# Side-chain swaps in a minibinder against KstR

The target is the HTH-type transcriptional repressor KstR from Alphaproteobacteria. Structures and changes in binding are all computed predictions, not measurements.

Target sequence: MPAVSVSSKRTTVRKIPTQARAKERFERILDAARSLIEESGSEHLKMSDVASRAGVPIGSVYQYFPDKSSIIVTLAERIMELVNDGLALAMGEVTSLEEGEEALTSTLMAYYQLFLAEPVARDIWFGIQADKTLNALDIDDSRANGMIVYETLKKFTPRRDWKRLETACFLVMQLTGMAVRLAISVDRKEGDRIMAVYKDMIRRELIAVTTEG

Starting design: MKVIVIVENDGEKRAVEVDLEKQSDGQLLLIFFQFKANGQKVSDDYRKFLEFAIRRNPEFEKIFSLV

The two are predicted to dock like this:
């Protein structure tokens, strides 16, 4: 009976798989937590408030998230995914050193704007140095993002300078996080100036690495 | 296609007309966050921008949904 292999029709508009319903509850819980953090910061986040805001029993929250730290880590990972995907997208069209410099600087400024626009991102990043799990994630994230930039820019760099370029790309990702944290910790005018200076420093370093080899 | 985006630089907000067809994907990403940072999420120009960006590169749809 070939009809028993109807896997090509397993999803209709009216049928929602159990896995899809679980994912929907997961997202509702994360959205509730994001909303609460925006209102009162992550320090005041309570699992019972998350459950109430999400419209689910508290046991459902604990089913996905053993504690509030696991919620914070998950939110941080989503911001890191956003940044990683955005950087990869911007670097994917690069065909010259000039385009690479433009793509990187545009992405650095977008990263700054993200933290200006999103209270959750701002809140999480101020706590990152004090949390071992978040700090380890931040370093791994910087290495991954650095590799995206390195793999793009090495095409325009002498082979003898590839190790130096790889290290520089990794370092720049970490330095960018610190620069943005500084820029959002002062008033807007000074923060904008800090990011302008930082952008020029990075551009100058890229020129030095790619042309002095 | 042209849109008006509010940009804040050196502490001063300015309305800037941007020709979307002249922007790189990195510049479109920057413009997206400029729209959000300056409260333009419900403007007609924001909707036009989203439609343009996703049409040009469908990967923008996932990226925008993460925020």
């Amino acid at each position: 009976m070939p009809a028993v292999s109807v896997s090509s029709k397993r999803t209709t508009v009216r049928k929602i798989p159990t896995q899809a319903r679980a994912k929907e509850r997961f997202e509702r819980i994360l959205d509730a937590a994001r909303s609460l953090i925006e209102e009162s910061g992550s320090e005041h986040l309570k699992m019972s408030d998350v459950a109430s805001r999400a419209g689910v029993p508290i046991g459902s929250v604990y089913q996905y998230f053993p504690d509030k730290s696991s919620i914070i880590v998950t939110l941080a990972e989503r911001i890191m995914e956003l940044v990683n995907d955005g950087l990869a997208l911007a670097m994917g069209e690069v065909t010259s050193l000039e385009e690479g410099e433009e793509a990187l600087t545009s992405t650095l400024m977008a990263y700054y704007q993200l933290f200006l626009a999103e209270p959750v991102a701002r809140d999480i990043w101020f706590g990152i140095q004090a949390d071992k799990t978040l700090n380890a994630l931040d370093i791994d994230d910087s290495r991954a993002n650095g590799m995206i930039v390195y793999e793009t820019l090495k095409k325009f760099t002498p082979r003898r300078d590839w190790k130096r370029l790889e290290t520089a790309c990794f370092l720049v990702m970490q330095l960018t996080g610190m620069a943005v944290r500084l820029a959002i910790s002062v008033d807007r005018k000074e923060g904008d100036r800090i990011m302008a200076v930082y952008k020029d420093m990075i551009r100058r370093e890229l020129i030095a690495v790619t042309t002095e080899g | 296609m042209k849109v008006i985006v509010i940009v804040e630089n050196d502490g001063e907000k300015r309305a800037v007309e941007v020709d979307l067809e002249k922007q790189s994907d990195g510049q479109l990403l920057l413009i997206f966050f400029q729209f959000k940072a300056n409260g333009q999420k419900v403007s007609d120009d924001y909707r036009k921008f989203l439609e343009f960006a996703i049409r040009r590169n469908p990967e923008f749809e996932k990226i925008f949904s993460l925020v």

The binder has 67 residues, so every higher residue number below belongs to the target. Its first helix lays Leu29, Leu30 and Phe33 around target Ala110, while its third helix covers Leu82 and Leu89. Polar contacts surround this patch, and binder Glu8 and Asp10 form salt bridges with Arg188 and Arg193. Each round modifies the parent, the best design so far.

## Round 1

The swaps are p.Gln27Leu + p.Asn57Thr. Gln27 hydrogen-bonds to target Glu102, and Asn57 grazes Leu89. The pair is predicted to diminish binding sharply, and no reliable pose emerges. Leucine cannot supply that hydrogen bond, which may contribute.

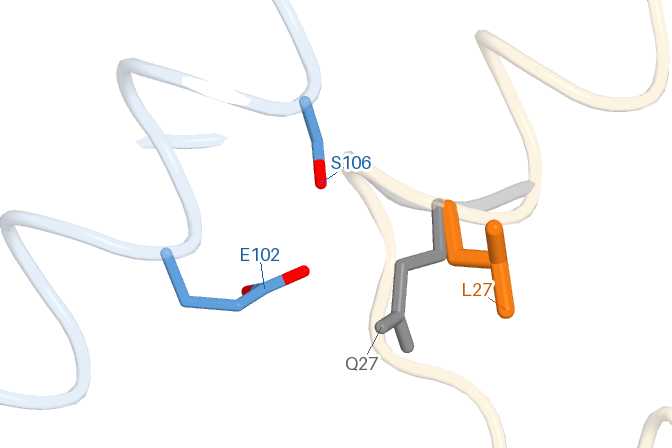
Binder p.Gln27Leu overlaid on the parent's pose near Glu102 and Ser106, with the old side chain gray, the new orange and target residues blue. Only one of the repeated predictions is pictured each time, with dashes for its possible hydrogen bonds; a bond that most other predictions lack is treated as absent in the text.

## Round 2

In p.Leu30Ser + p.Phe33Trp, both swaps fall in the first helix, where Leu30 contacts Met109 and Ala110, and Phe33 contacts Leu82, Ala110, Gln113 and Leu114. The modelled interface deteriorates greatly. Ser30 scarcely reaches the target, Trp33 loses Ala110, and Ser24 releases Glu102. Poorer hydrophobic packing is a likely cause.

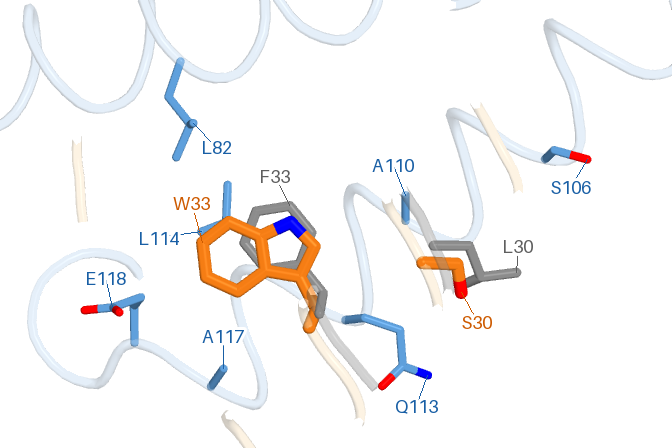
Binder p.Leu30Ser + p.Phe33Trp near target Leu82, Ala110, Gln113 and Leu114.

## Round 3

Next is p.Asp10Leu + p.Ala37Gly. Loop residue Asp10 touches Lys189, Asp192 and Arg193, while Ala37 rests on Ala117. The combination is predicted to be very harmful. The binder has no dependable placement, perhaps because glycine removes packing and loosens the helix.

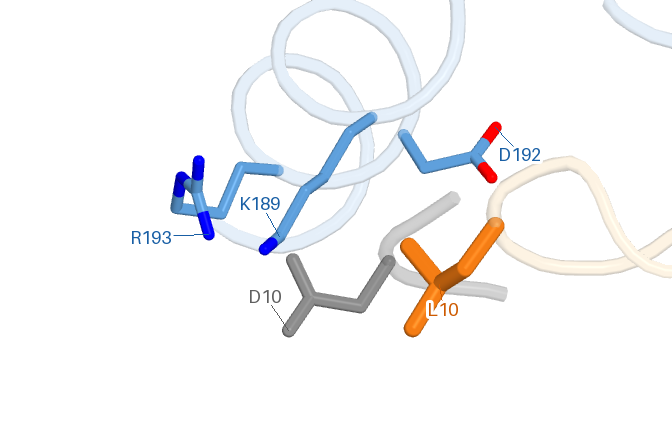
Binder p.Asp10Leu beside target Lys189, Asp192 and Arg193.

## Round 4

With p.Glu8Arg + p.Asp44Glu, the strand residue paired with Arg188 changes alongside a second-helix residue lacking steady target contact. The swaps are predicted to be harmless, though no better. Arg8 still lies against Arg188 despite their like charges, and Asp10 loses its backbone hydrogen bond to Asp192. The Glu8 salt bridge appears dispensable.

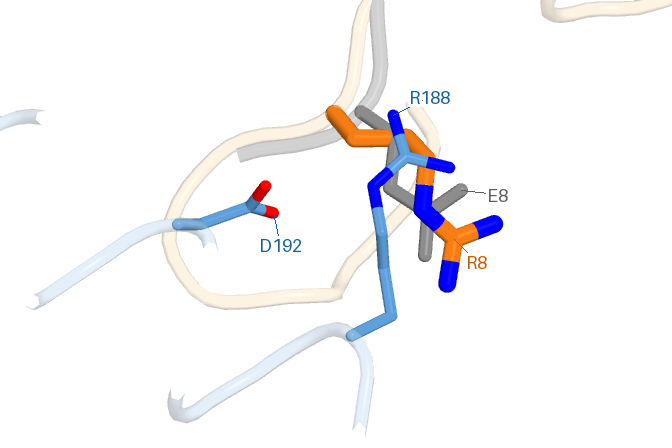
Binder p.Glu8Arg with target Arg188 and Asp192.

## Round 5

This round tests p.Glu8Ile + p.Leu29Phe. Glu8 pairs with Arg188, and Leu29 sits over Gly86 and Ala110. The modelled interface deteriorates. Both replacements keep those neighbours, but the salt bridge disappears and binder Ser24 and Gln27 lose Glu102. The bulkier ring may displace the start of the helix.

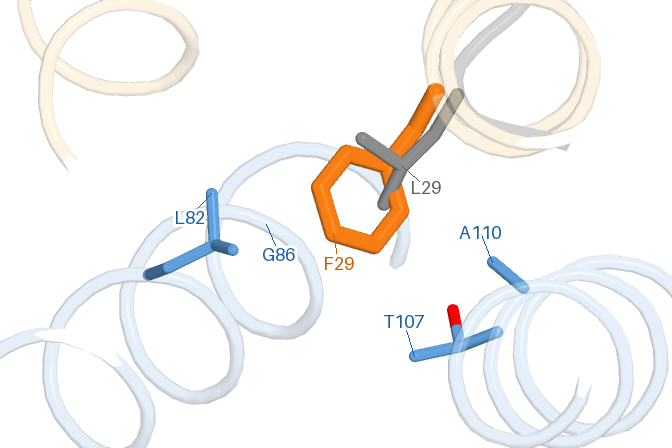
Binder p.Leu29Phe facing target Gly86 and Ala110.

## Round 6

Arginines enter through p.Asp10Arg + p.Gln27Arg, replacing the partners of target Arg193 and Glu102. They are predicted to diminish binding severely, leaving no credible pose. Repulsion of Arg10 by Lys189 and Arg193 is one possible reason.

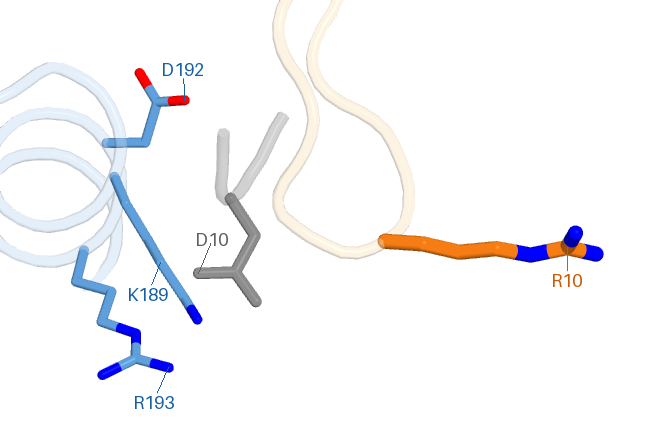
Binder p.Asp10Arg overlaid on the parent's pose near target Lys189, Asp192 and Arg193.

## Round 7

In p.Ser24Asp + p.Ala37Val, the outgoing serine hydrogen-bonds to Glu102 and the alanine touches Ala117. This pairing is predicted to be highly harmful. Its placement is uncertain, but aspartate could repel Glu102, and β-branched valine suits helices poorly.

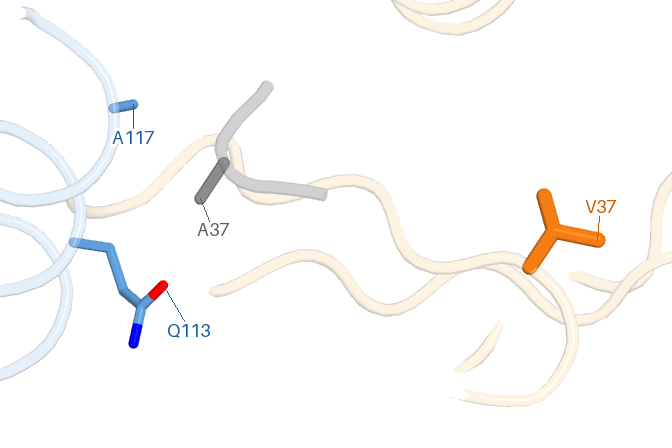
Binder p.Ala37Val overlaid on the parent's pose near target Gln113 and Ala117.

## Round 8

The strand receives p.Glu8Arg + p.Asn9Asp. Glu8 pairs with Arg188, while Asn9 brushes Asp192. Predicted binding is essentially unchanged, so the parent stays. Arg8 packs against Arg188, and Asp9 makes no lasting contact. Asp10 trades its Asp192 hydrogen bond for a Lys189 salt bridge, and Ala37 reaches Leu116, possibly offsetting the losses.

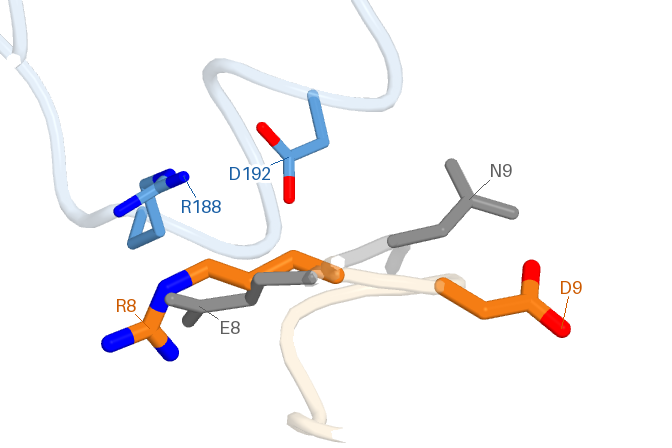
Binder p.Glu8Arg + p.Asn9Asp beside target Arg188 and Asp192.

## Round 9

Here the swaps are p.Gly11Gln + p.Ala37Ile. Gly11 makes a backbone hydrogen bond to Asp192, and Ala37 meets Ala117. The modelled interface deteriorates drastically, with no trustworthy pose. The loop may need glycine's flexibility, or isoleucine may fit the helix badly.

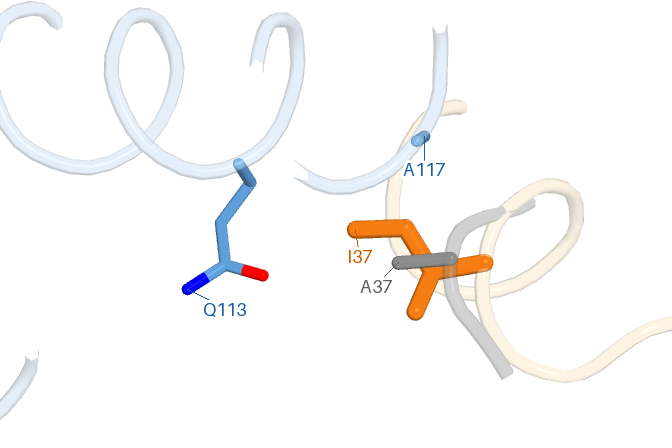
Binder p.Ala37Ile with target Gln113 and Ala117.

## Round 10

Two acids are replaced in p.Asp10Tyr + p.Asp25Asn. Asp10 pairs with Arg193, while Asp25 lies against Leu89 and the like-charged Glu93. Together the swaps are predicted to diminish binding greatly. Without a reliable pose, contacts cannot explain the loss or assign it to either swap.

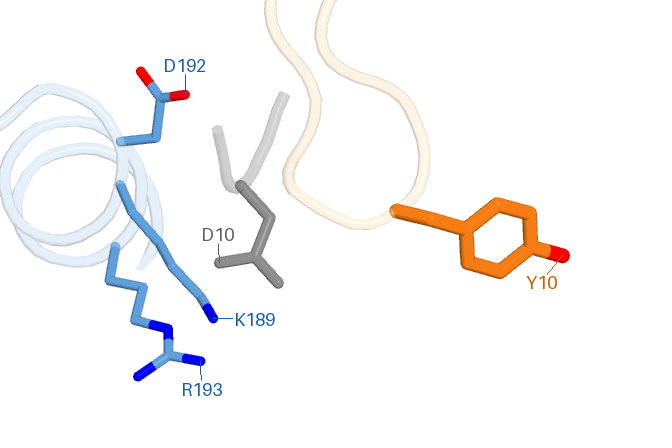
Binder p.Asp10Tyr overlaid on the parent's pose near target Lys189, Asp192 and Arg193.

## Round 11

Both sites in p.Phe33Met + p.Leu66Phe touch target Leu82, with Phe33 also reaching Ala110, Gln113 and Leu114, and Leu66 reaching Glu81. The change is predicted to be very harmful, and the binder finds no convincing position. Reshaping both side chains may spoil the fit around Leu82.

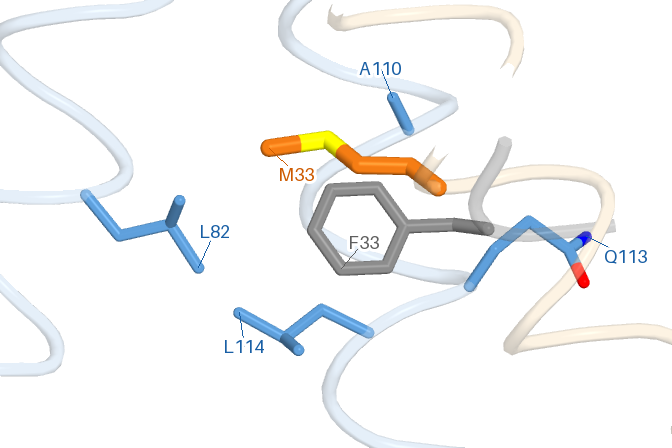
Binder p.Phe33Met among target Leu82, Ala110, Gln113 and Leu114.

## Round 12

Adjacent positions change in p.Lys36Gly + p.Ala37Leu. Lys36 forms a salt bridge with Glu118, and Ala37 contacts Ala117. The modelled interface deteriorates. Leu37 touches Leu116 and Ala117, but the bridge vanishes and binder Gln34 leaves Gln113. These losses plausibly outweigh the added packing.

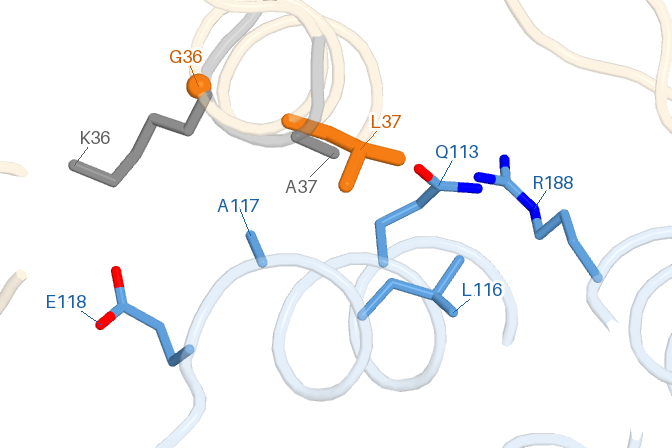
Binder p.Lys36Gly + p.Ala37Leu near target Leu116, Ala117 and Glu118.

## Round 13

Leucines arrive with p.Phe33Leu + p.Ile63Leu. Phe33 spans the patch from Leu82 to Leu114, while Ile63 contacts Leu82, Asp85 and Leu89. The swaps are predicted to diminish binding. Leu33 loses Leu82, Leu63 loses Leu89, and the hydrogen bonds to Glu102 disappear. New third-helix contacts with Arg78 apparently cannot compensate.

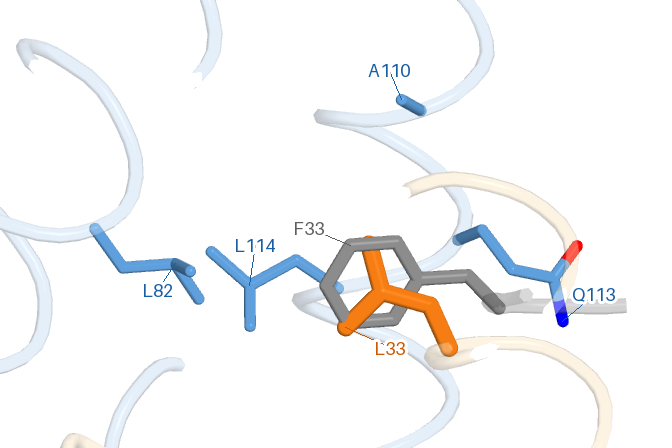
Binder p.Phe33Leu among target Leu82, Ala110, Gln113 and Leu114.

## Round 14

In p.Asp10Phe + p.Lys36Arg, the outgoing residues form salt bridges with Arg193 and Glu118, respectively. The pair is predicted to be helpful, and this variant becomes the parent.

Phe10 keeps the backbone hydrogen bond to Asp192 and packs against Asp192 and Arg193, while Arg36 preserves the Glu118 bridge. Binder Ala37 and Lys62 gain packing with Leu116 and Glu81. An aromatic ring against arginine may replace the lost charge pairing, although the similar tyrosine fares badly alongside a different swap in round 10. Neither swap can be credited alone.

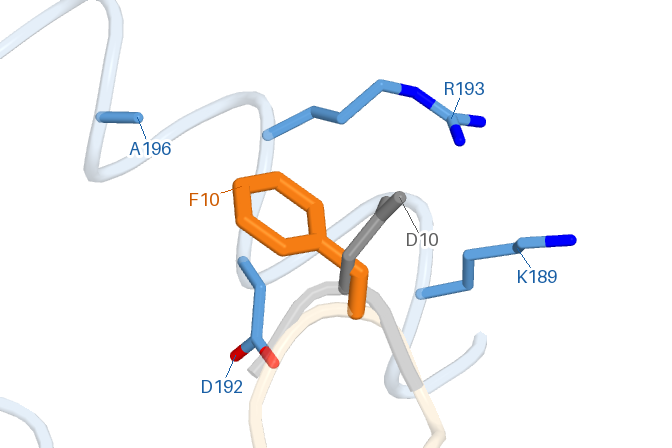
Binder p.Asp10Phe beside target Lys189, Asp192, Arg193 and Ala196.

## Round 15

The new parent receives p.Gly11Trp + p.Ala37Tyr. Gly11 now skims Arg188, Lys189 and Asp192, and Ala37 contacts Leu116 and Ala117. The modelled interface deteriorates severely. No dependable pose remains, suggesting that one or both sites lack room for a ring.

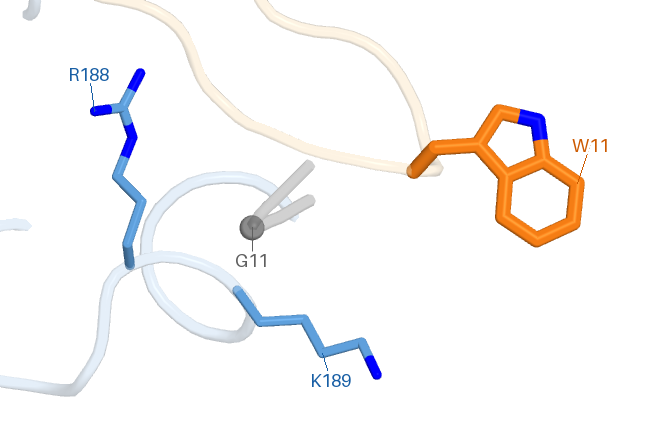
Binder p.Gly11Trp overlaid on the parent's pose near target Arg188 and Lys189.

## Round 16

Next, p.Phe10Asp + p.Ala37Phe replaces the ring lying against Asp192 and Arg193 and the methyl group against Leu116 and Ala117. This is predicted to be strongly harmful, and placement becomes unreliable. Since the starting design docks with Asp10, crowding by Phe37 seems the likelier cause.

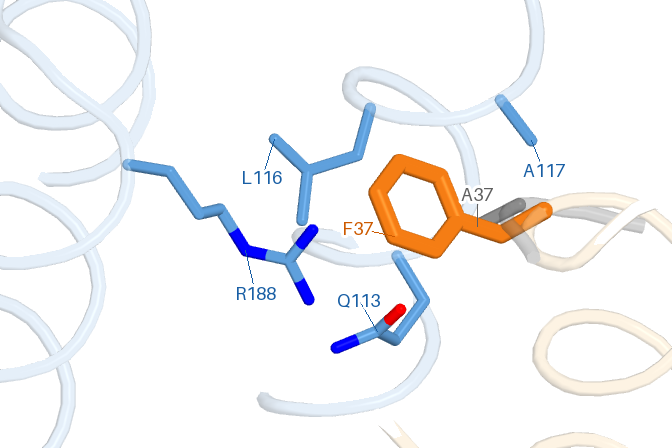
Binder p.Ala37Phe near target Gln113, Leu116, Ala117 and Arg188.

## Round 17

The first helix takes p.Asp25Asn + p.Phe35Met. Asp25 touches Leu89 and the like-charged Glu93, whereas Phe35 has no steady target contact. The swaps are predicted to boost binding greatly, and both are kept.

Asn25 hydrogen-bonds to Glu93 and the Leu89 backbone. Met35 stays off the interface, and Leu29 loses Ala110. A neutral amide probably relieves repulsion while adding a hydrogen-bond donor. Still, Met35 could act indirectly, and round 10 shows that Asn25 does not guarantee a gain.

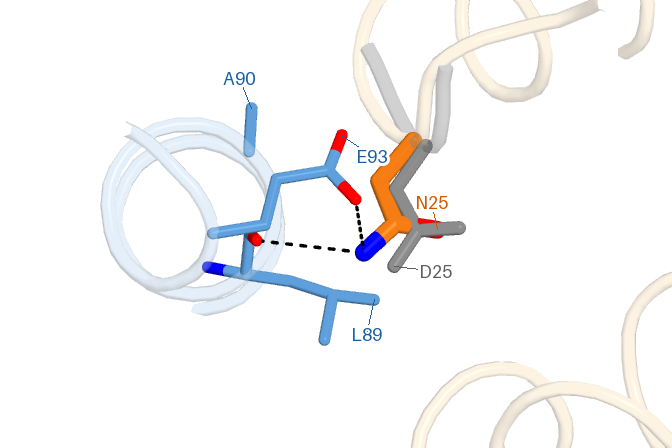
Binder p.Asp25Asn with target Leu89, Ala90 and Glu93.

## The resulting design

The best design carries p.Asp10Phe + p.Asp25Asn + p.Phe35Met + p.Lys36Arg. Its interface is confidently modelled, and its predicted binding is far better than the starting design's.

Final sequence: MKVIVIVENFGEKRAVEVDLEKQSNGQLLLIFFQMRANGQKVSDDYRKFLEFAIRRNPEFEKIFSLV

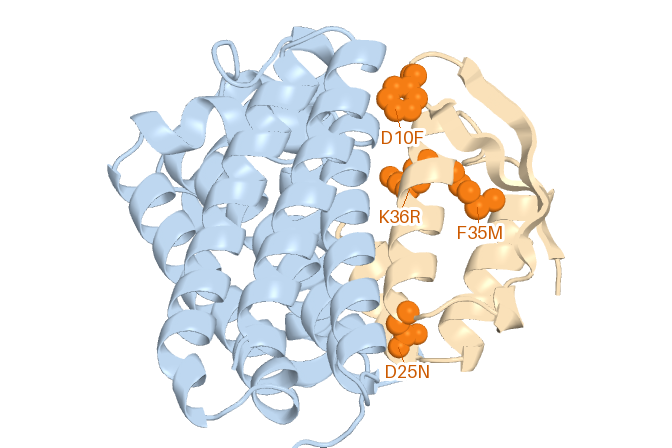
The final complex, with the target pale blue, the binder pale orange and side chains differing from the start as orange spheres.

## What KstR wants from a binder

The predictions favor a hydrophobic centre, with binder Leu29, Leu30, Phe33, Phe60, Ile63 and Leu66 covering the target helices around Leu82, Leu89 and Ala110. Shape appears to matter, since even variants with conservative swaps here lose ground.

At the rim, they favor hydrogen-bond donors and positive charges facing the target's acids: Ser24 and Gln27 at Glu102, Asn25 at Glu93, Arg36 at Glu118, and Lys62 at Glu81 and Asp85. Binder position 10 accommodates phenylalanine against Arg193, and position 8 tolerates charge reversal.

Because all swaps come in pairs, individual preferences remain inferences. The predictions argue against acids facing Glu93 or Glu102, enlarging binder Gly11, and replacing Ala37, where small, helix-friendly alanine appears to fit best.